Q: What surface of the target does the binder cover?

A: The target is the lipoprotein LpqE from Mycobacteriaceae. The binder, an 86-residue helical minibinder, covers a largely nonpolar helix and the neighboring strands and loops, where hydrophobic and polar side chains mix.

Q: Here is the target sequence: MCVLIAATAVSGCGTGQQSQTATIEPAVNGSMATLNNIALRNIRIRAARTGDAVRPGNTVDLALVVTNQSPDIADALVAVTSEVGAVTVVGNTTVPASGLLIVDSPGRVDAGALAAVKPANTATATLMLTKPISSGLTYGFGFQFAHAGKISVGAPVSAD

And here is the starting binder: SHRLVRRAANLINSMIDEFMRRKTAEEKLEVLEQARREIRRIIRRLRRRGLRRLARRLEEQYDNGLAEAIEIVREERERERRRAAQ

Backbone model:
């Protein structure tokens, strides 16, 4: 199932808004946030090895792993918003019960290995920039789930 | 849920985080192999306590999966080694 998601961003850097929905600050090497049974892990913007700021009009990939700790209720990623552009998600965005949604570039070994350990679906998320981004900085994203609700988090730019 | 089962689930989540942080297949393989050793320790503890159904569930859920993941990453390690030798 393919999901097309486009939206304007809400700032995720240093997010503390609506603490009852459990927004947490990103980690240095990749962001993490949790809400109910859903955890977002290792969230990052993959900026190609350009070294310079990536300019508006270019696309970059968003990478993360979504874990679902519910033993019996699947969830789904329905929308992703970004403060620096529009995000398009393609693939099966269902997050299986006790499983993973792996959001990354196609064909990565990581996805195959992790899918052997837990039930998993894979999707790609591409960000078409409307503002420049720079390596080493963090930008806000919103992740809307069908059951868990919305999680706001900052994602660092990674050179991988 | 049983304390050892929760410990296994937490261990797998920690392994996922560490696996994603490592850059080379060699490093990723070390993470998987360590996680498998720890999962096996938990499975043996469940069996010693007579919790055979839980032990079998963790074996099917995690130990078998880690074995497959290890083989997948071993293939990638061989590709990386060939590239490094060129």

What kind of evidence is there about them?

A: All structures and binding effects here are computed predictions, not experimental measurements.

Q: The first trial is F19A. What does that change remove?

A: Binder Phe19, in helix 1, rests against the target's Asp110, Ala113 and Leu114. The variant is a far poorer predicted binder, so the starting design remains the current lead. Alanine keeps no lasting contact, probably because a methyl group cannot reach across to the target helix.

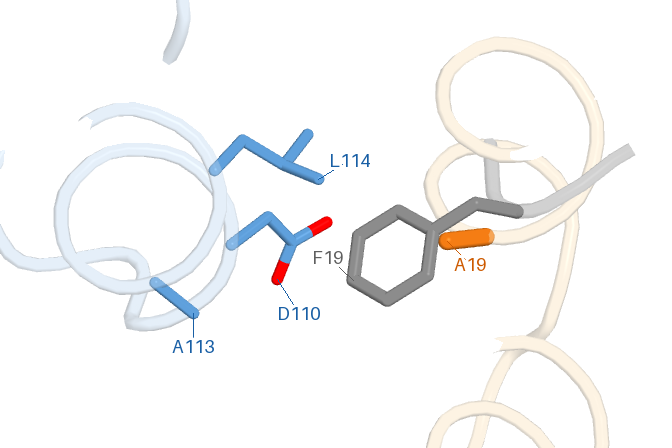
F19A beside target Asp110, Ala113 and Leu114, with the old side chain gray, the new one orange and target residues blue. Throughout, dashed lines are the polar contacts of just the one model drawn; the text goes by what most predictions agree on, which may be fewer bonds.

Q: What about I16Y?

A: Ile16, also in helix 1, meets target Leu100 and Leu114. Tyrosine is predicted to impair binding and is dropped. It keeps both partners, adds Val117 and Lys118, and hydrogen-bonds to the Leu114 backbone, but binder Asn13 and Met15 lose their packing against the target. The rigid ring may push its neighbors away.

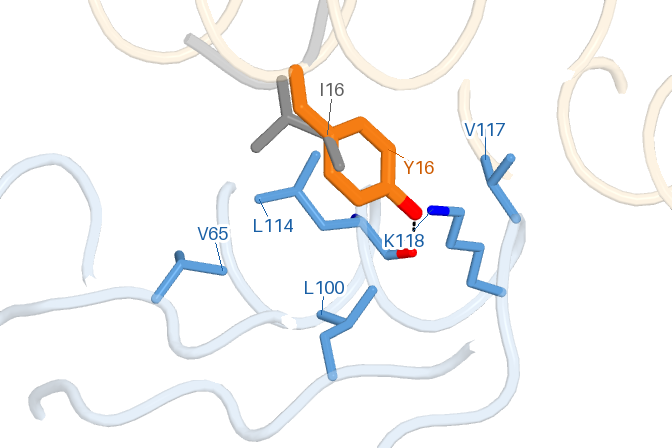
I16Y with target Leu100, Leu114, Val117 and Lys118.

Q: And N13R together with A69V?

A: Asn13, in helix 1, touches target Arg41 and hydrogen-bonds to Lys118, while Ala69, in helix 3, sits against target Ala113. The calculation strongly disfavors the pair, leaving the lead unchanged. Arg13 brings positive charge close to Arg41, and Val69 still meets Ala113. Repulsion, crowding or both could be responsible.

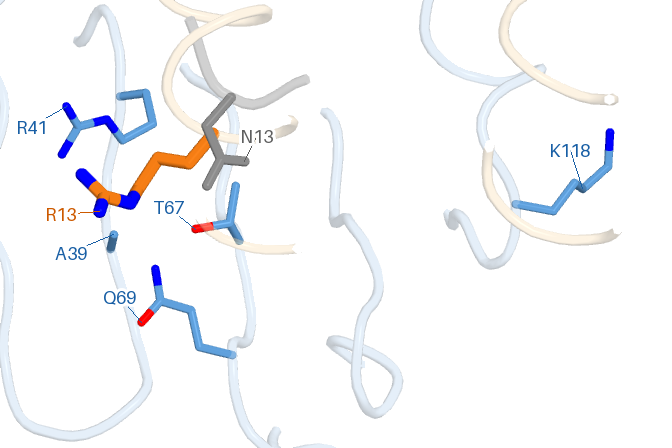
N13R near target Arg41, Thr67, Gln69 and Lys118.

Q: How does I16M fare?

A: This again replaces the isoleucine lying on target Leu100 and Leu114. It is predicted to improve binding and becomes the current lead. Met16 keeps those partners and reaches Lys118; binder Met20 gains target Leu114, although Asn13 slips off Arg41. A flexible nonpolar chain may adapt to this patch more easily than a ring.

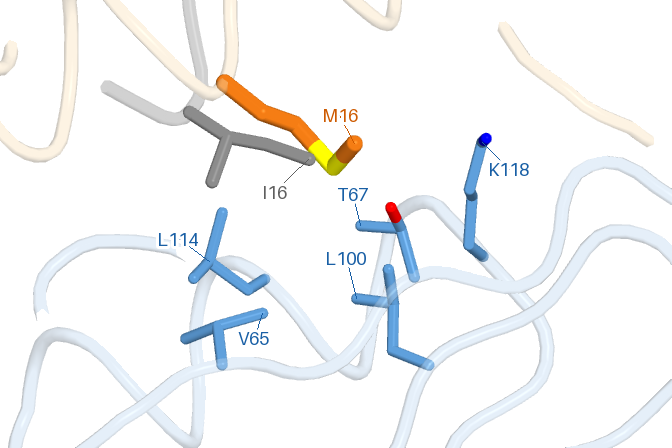
I16M with target Leu100, Leu114 and Lys118.

Q: What happens with K28Q?

A: Lys28, in helix 2, forms a salt bridge with target Asp110. The change is predicted to be harmless, but offers no real gain and is not kept. Gln28 only grazes Asp110, suggesting that the bridge contributes little, as is common when water competes for the charges.

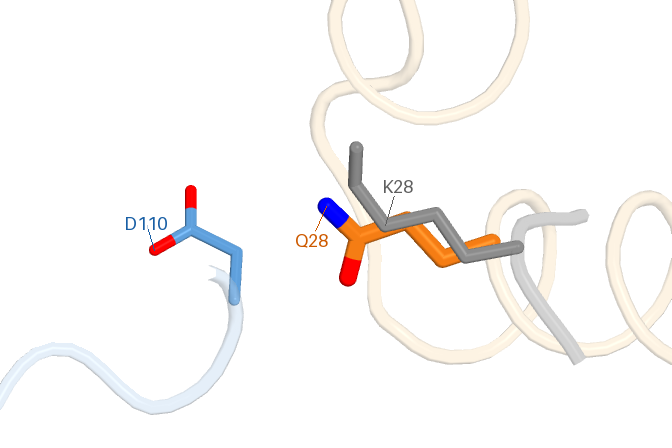
K28Q beside target Asp110.

Q: And A69L by itself?

A: It enlarges the alanine facing target Ala113. This variant is far inferior by the score and is set aside. Leu69 still touches Ala113, but the binder shifts, parting its Phe19 from Ala113 and its Glu76 from target Val109. The helices seem to approach too closely here for a larger side chain.

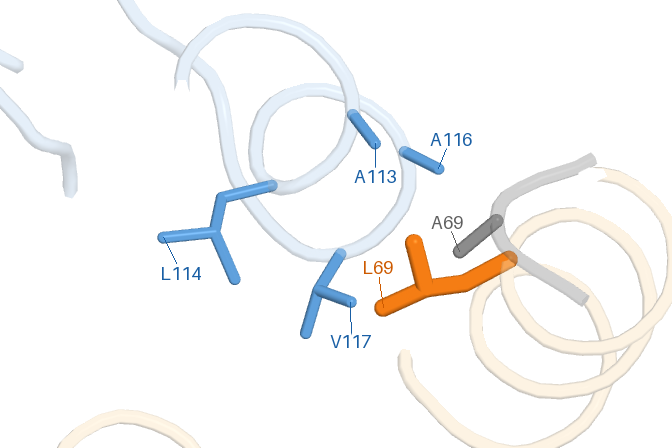
A69L with target Ala113, Leu114, Ala116 and Val117.

Q: What comes of N13T with E76H?

A: In the current lead, Asn13 hydrogen-bonds to target Lys118, and Glu76, in helix 3, leans on target Val109. The pair is favored by the calculation and carried forward. Thr13 merely brushes Arg41 and Lys118, while His76 stays on Val109. Removing a negative charge beside a nonpolar residue might help, but the contacts offer no clear explanation, and neither change can be credited alone.

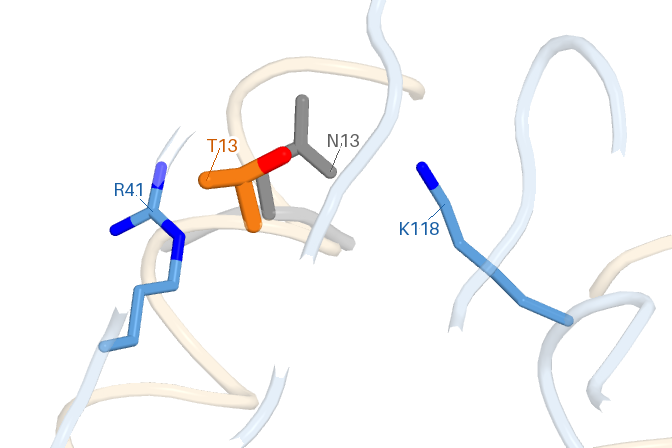
N13T near target Arg41 and Lys118.

Q: How about T13H and A69M?

A: Thr13 has only that light contact with target Arg41 and Lys118, and Ala69 lies against target Ala113. The combination is predicted to be very harmful, so the lead stands. The binder adopts a different pose, in which neither new residue holds a steady contact. Methionine plausibly overfills the space at position 69, as leucine appears to.

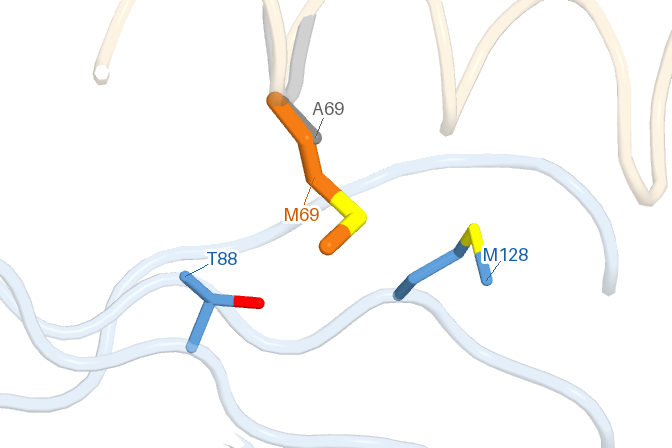
A69M with target Thr88 and Met128, the earlier binder superimposed on the variant's pose.

Q: What about T13H, M16I and Q61S?

A: Thr13 skims target Arg41 and Lys118; Met16 contacts target Leu100, Leu114 and Lys118; and Gln61, in helix 3, just reaches target Val117. The result is superior by the score and becomes the current lead.

His13 settles against target Thr67, Gln69 and Ser98, hydrogen-bonding to the Ser98 backbone and, through its own backbone, to Arg41. Ile16 covers target Arg41, Val65, Leu100 and Leu114, while Ser61 hardly meets Lys118. Binder Tyr62 also bonds to the Ser98 backbone and Ile72 gains Ala113, though Met15, Phe19 and Met20 lose some packing. The new polar network is a plausible source of the gain, but the three changes are not separated here.

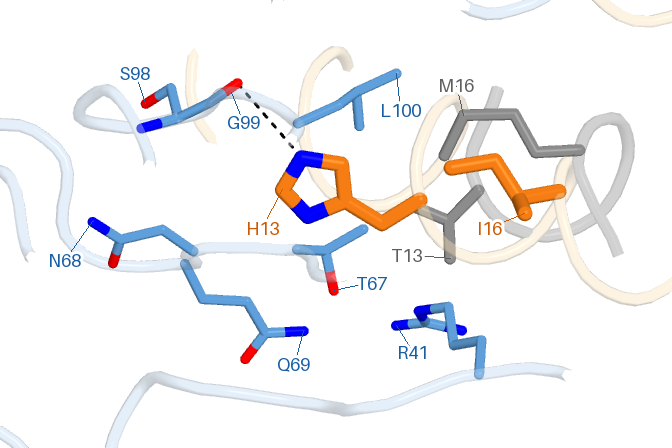
M16I and T13H with target Arg41, Thr67, Gln69, Ser98 and Leu100.

Q: What do S1I, I16V and K23I do?

A: Ser1 and Lys23 lie in binder loops, the former without steady contact and the latter grazing target Asn29. Ile16 covers the patch around target Leu100. Predicted binding is about the same, and the lead is retained. Val16 keeps all of isoleucine's partners, Ile1 reaches target Pro71, and Ile23 has no lasting contact. A smaller branched side chain seems adequate at position 16, at least in this company.

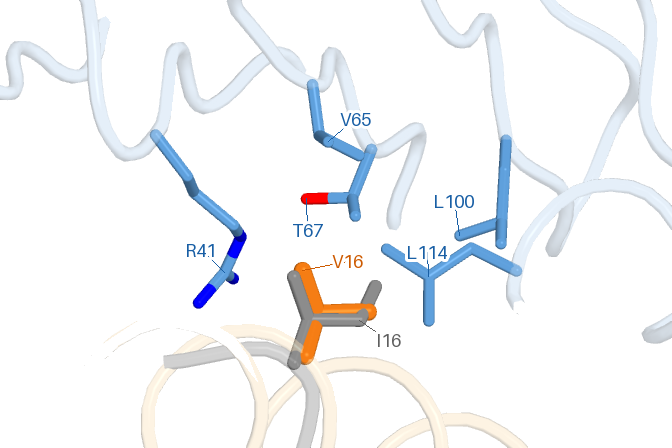
I16V with target Arg41, Val65, Leu100 and Leu114.

Q: And K23S with I72L?

A: Lys23 is at the fringe, by target Asn29, whereas Ile72, in helix 3, rests on target Ala113. This is a much poorer predicted binder and is discarded. Ser23 has no steady partner, and Leu72 only skims target Val109, Gly112 and Ala113. The binder shifts, and its His13 loses much of its network. Altered branching at position 72 may unseat the helix, though the loop change could contribute.

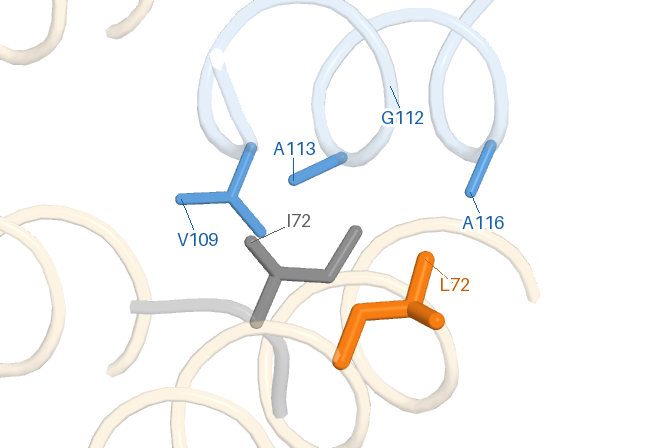
I72L with target Val109, Gly112, Ala113 and Ala116.

Q: What does H13N do alone?

A: It replaces the histidine engaging target Arg41, Thr67, Gln69 and Ser98. It is predicted to impair binding greatly, so histidine stays. Asn13 touches only Arg41, and binder Tyr62 loses its bond to Ser98. Nonpolar contacts regained elsewhere do not compensate, which suggests that the histidine ring organizes this part of the interface.

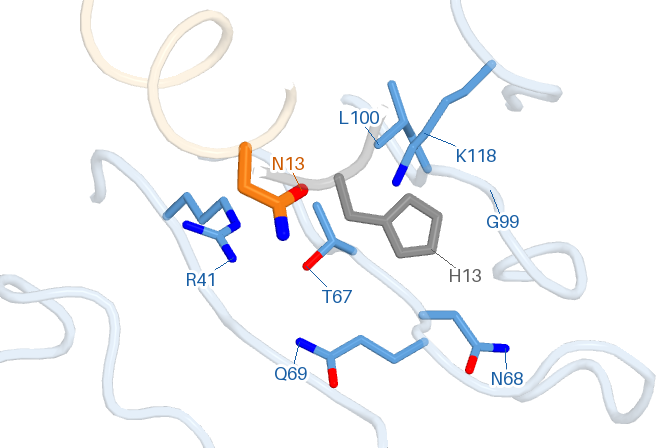
H13N with target Arg41, Thr67 and Gln69.

Q: How do M20E, D63E and A69L fare?

A: Met20, in helix 1, touches target Asn42; Asp63, in helix 3, has no steady partner; and Ala69 faces target Ala113. The calculation heavily disfavors the set, and none is kept. No reliable pose emerges, so new contacts cannot be assigned. Leu69 is suspect from its earlier trial, though the added charge at position 20 may also matter.

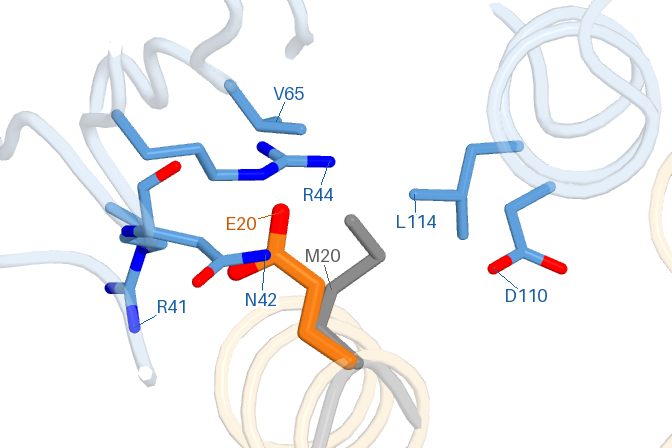
M20E near target Arg41, Asn42 and Arg44, the variant superimposed on the earlier design's pose.

Q: What about D17N, A69V and V73E?

A: Asp17, in helix 1, makes a salt bridge with target Arg41. Ala69 sits on target Ala113, which Val73, a turn further along, lightly touches. By the score the variant is far inferior, and the lead holds. The binder lies differently, with Asn17 and Glu73 disengaged and Val69 grazing target Leu114. Bulk at position 69, the lost bridge and the new charge could each play a part.

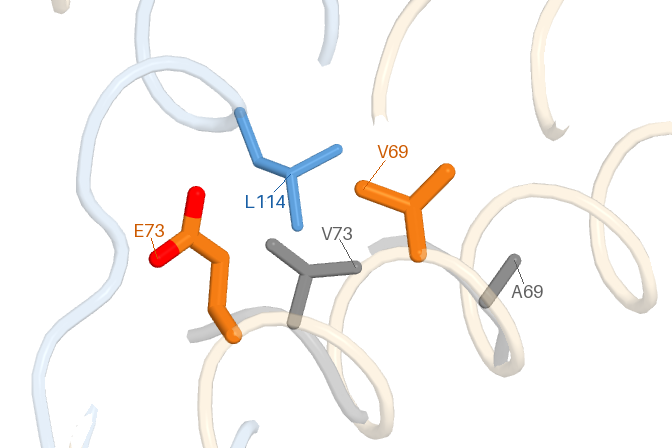
A69V and V73E with target Leu114, the earlier binder superimposed on the variant's pose.

Q: And I16F with I72M?

A: Ile16 contacts target Arg41, Val65, Leu100 and Leu114, and Ile72 contacts target Ala113. Together the changes are predicted to be very harmful and are not adopted. Phe16 trades Arg41 and Val65 for Val117, Met72 meets Gly112 and Ala113, and binder His13 loses its packing on Ser98. As with tyrosine, a ring may fit poorly at position 16, although Met72 could share the blame.

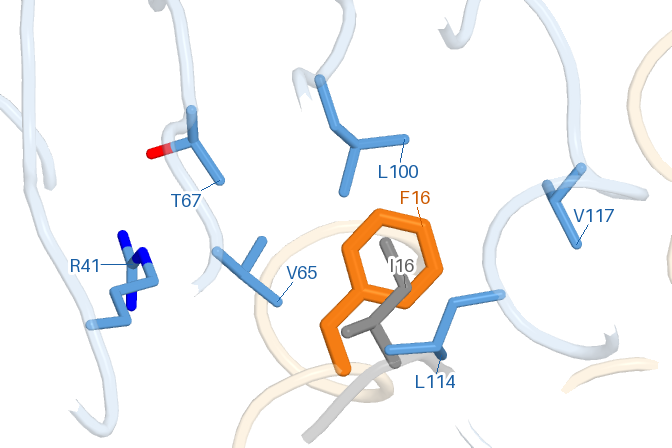
I16F with target Arg41, Val65, Leu100, Leu114 and Val117.

Q: What happens with A9H, N10Q and F19Y?

A: All lie in helix 1. Ala9 brushes target Ser98, Asn10 brushes target Gln69, and Phe19 lies on target Asp110 and Leu114. The calculation finds little difference, so the lead is unchanged. His9 hydrogen-bonds to Ser98, Gln10 has no steady contact, and Tyr19 preserves the ring's packing while bonding to Asp110. The new bonds may only repay the cost of displacing water.

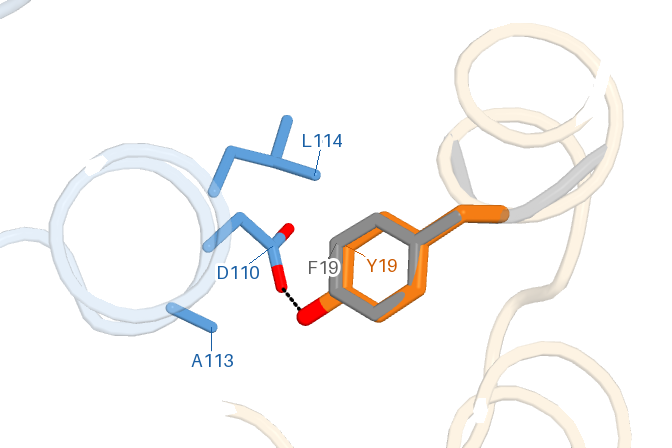
F19Y beside target Asp110, Ala113 and Leu114.

Q: Which design is best overall?

A: The one from the ninth trial, a far better predicted binder than the start, with a confidently modelled interface. Its net changes are N13H, Q61S and E76H, with position 16 back at isoleucine.

Its sequence is: SHRLVRRAANLIHSMIDEFMRRKTAEEKLEVLEQARREIRRIIRRLRRRGLRRLARRLEESYDNGLAEAIEIVREHRERERRRAAQ

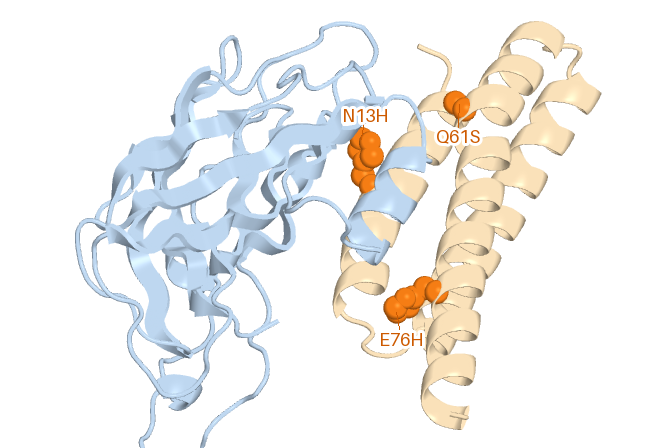
The final complex, with the target pale blue, the binder pale orange and side chains that differ from the start as orange spheres.

Q: So what does this target want from a binder?

A: In helix 1, the predictions favor histidine at position 13, lying against target Thr67 and Gln69 and joining binder Tyr62 in bonding to the Ser98 backbone. They favor a nonpolar, nonaromatic side chain at 16 over target Leu100 and Leu114, and an aromatic ring at 19 against Asp110 and Leu114. In helix 3 they favor alanine at 69 and, less certainly, isoleucine at 72, both facing target Ala113. The binder's Lys28 salt bridge appears dispensable, while the contributions of Asp17, Ser61 and His76 are never isolated.

The predictions argue against enlarging position 69, since every variant that does so fares far worse. They also argue against rings at 16, alanine at 19 and probably positive charge at 13, next to target Arg41. Extra hydrogen bonds alone do not ensure better predicted binding; they seem most useful when the binder's helices stay closely seated.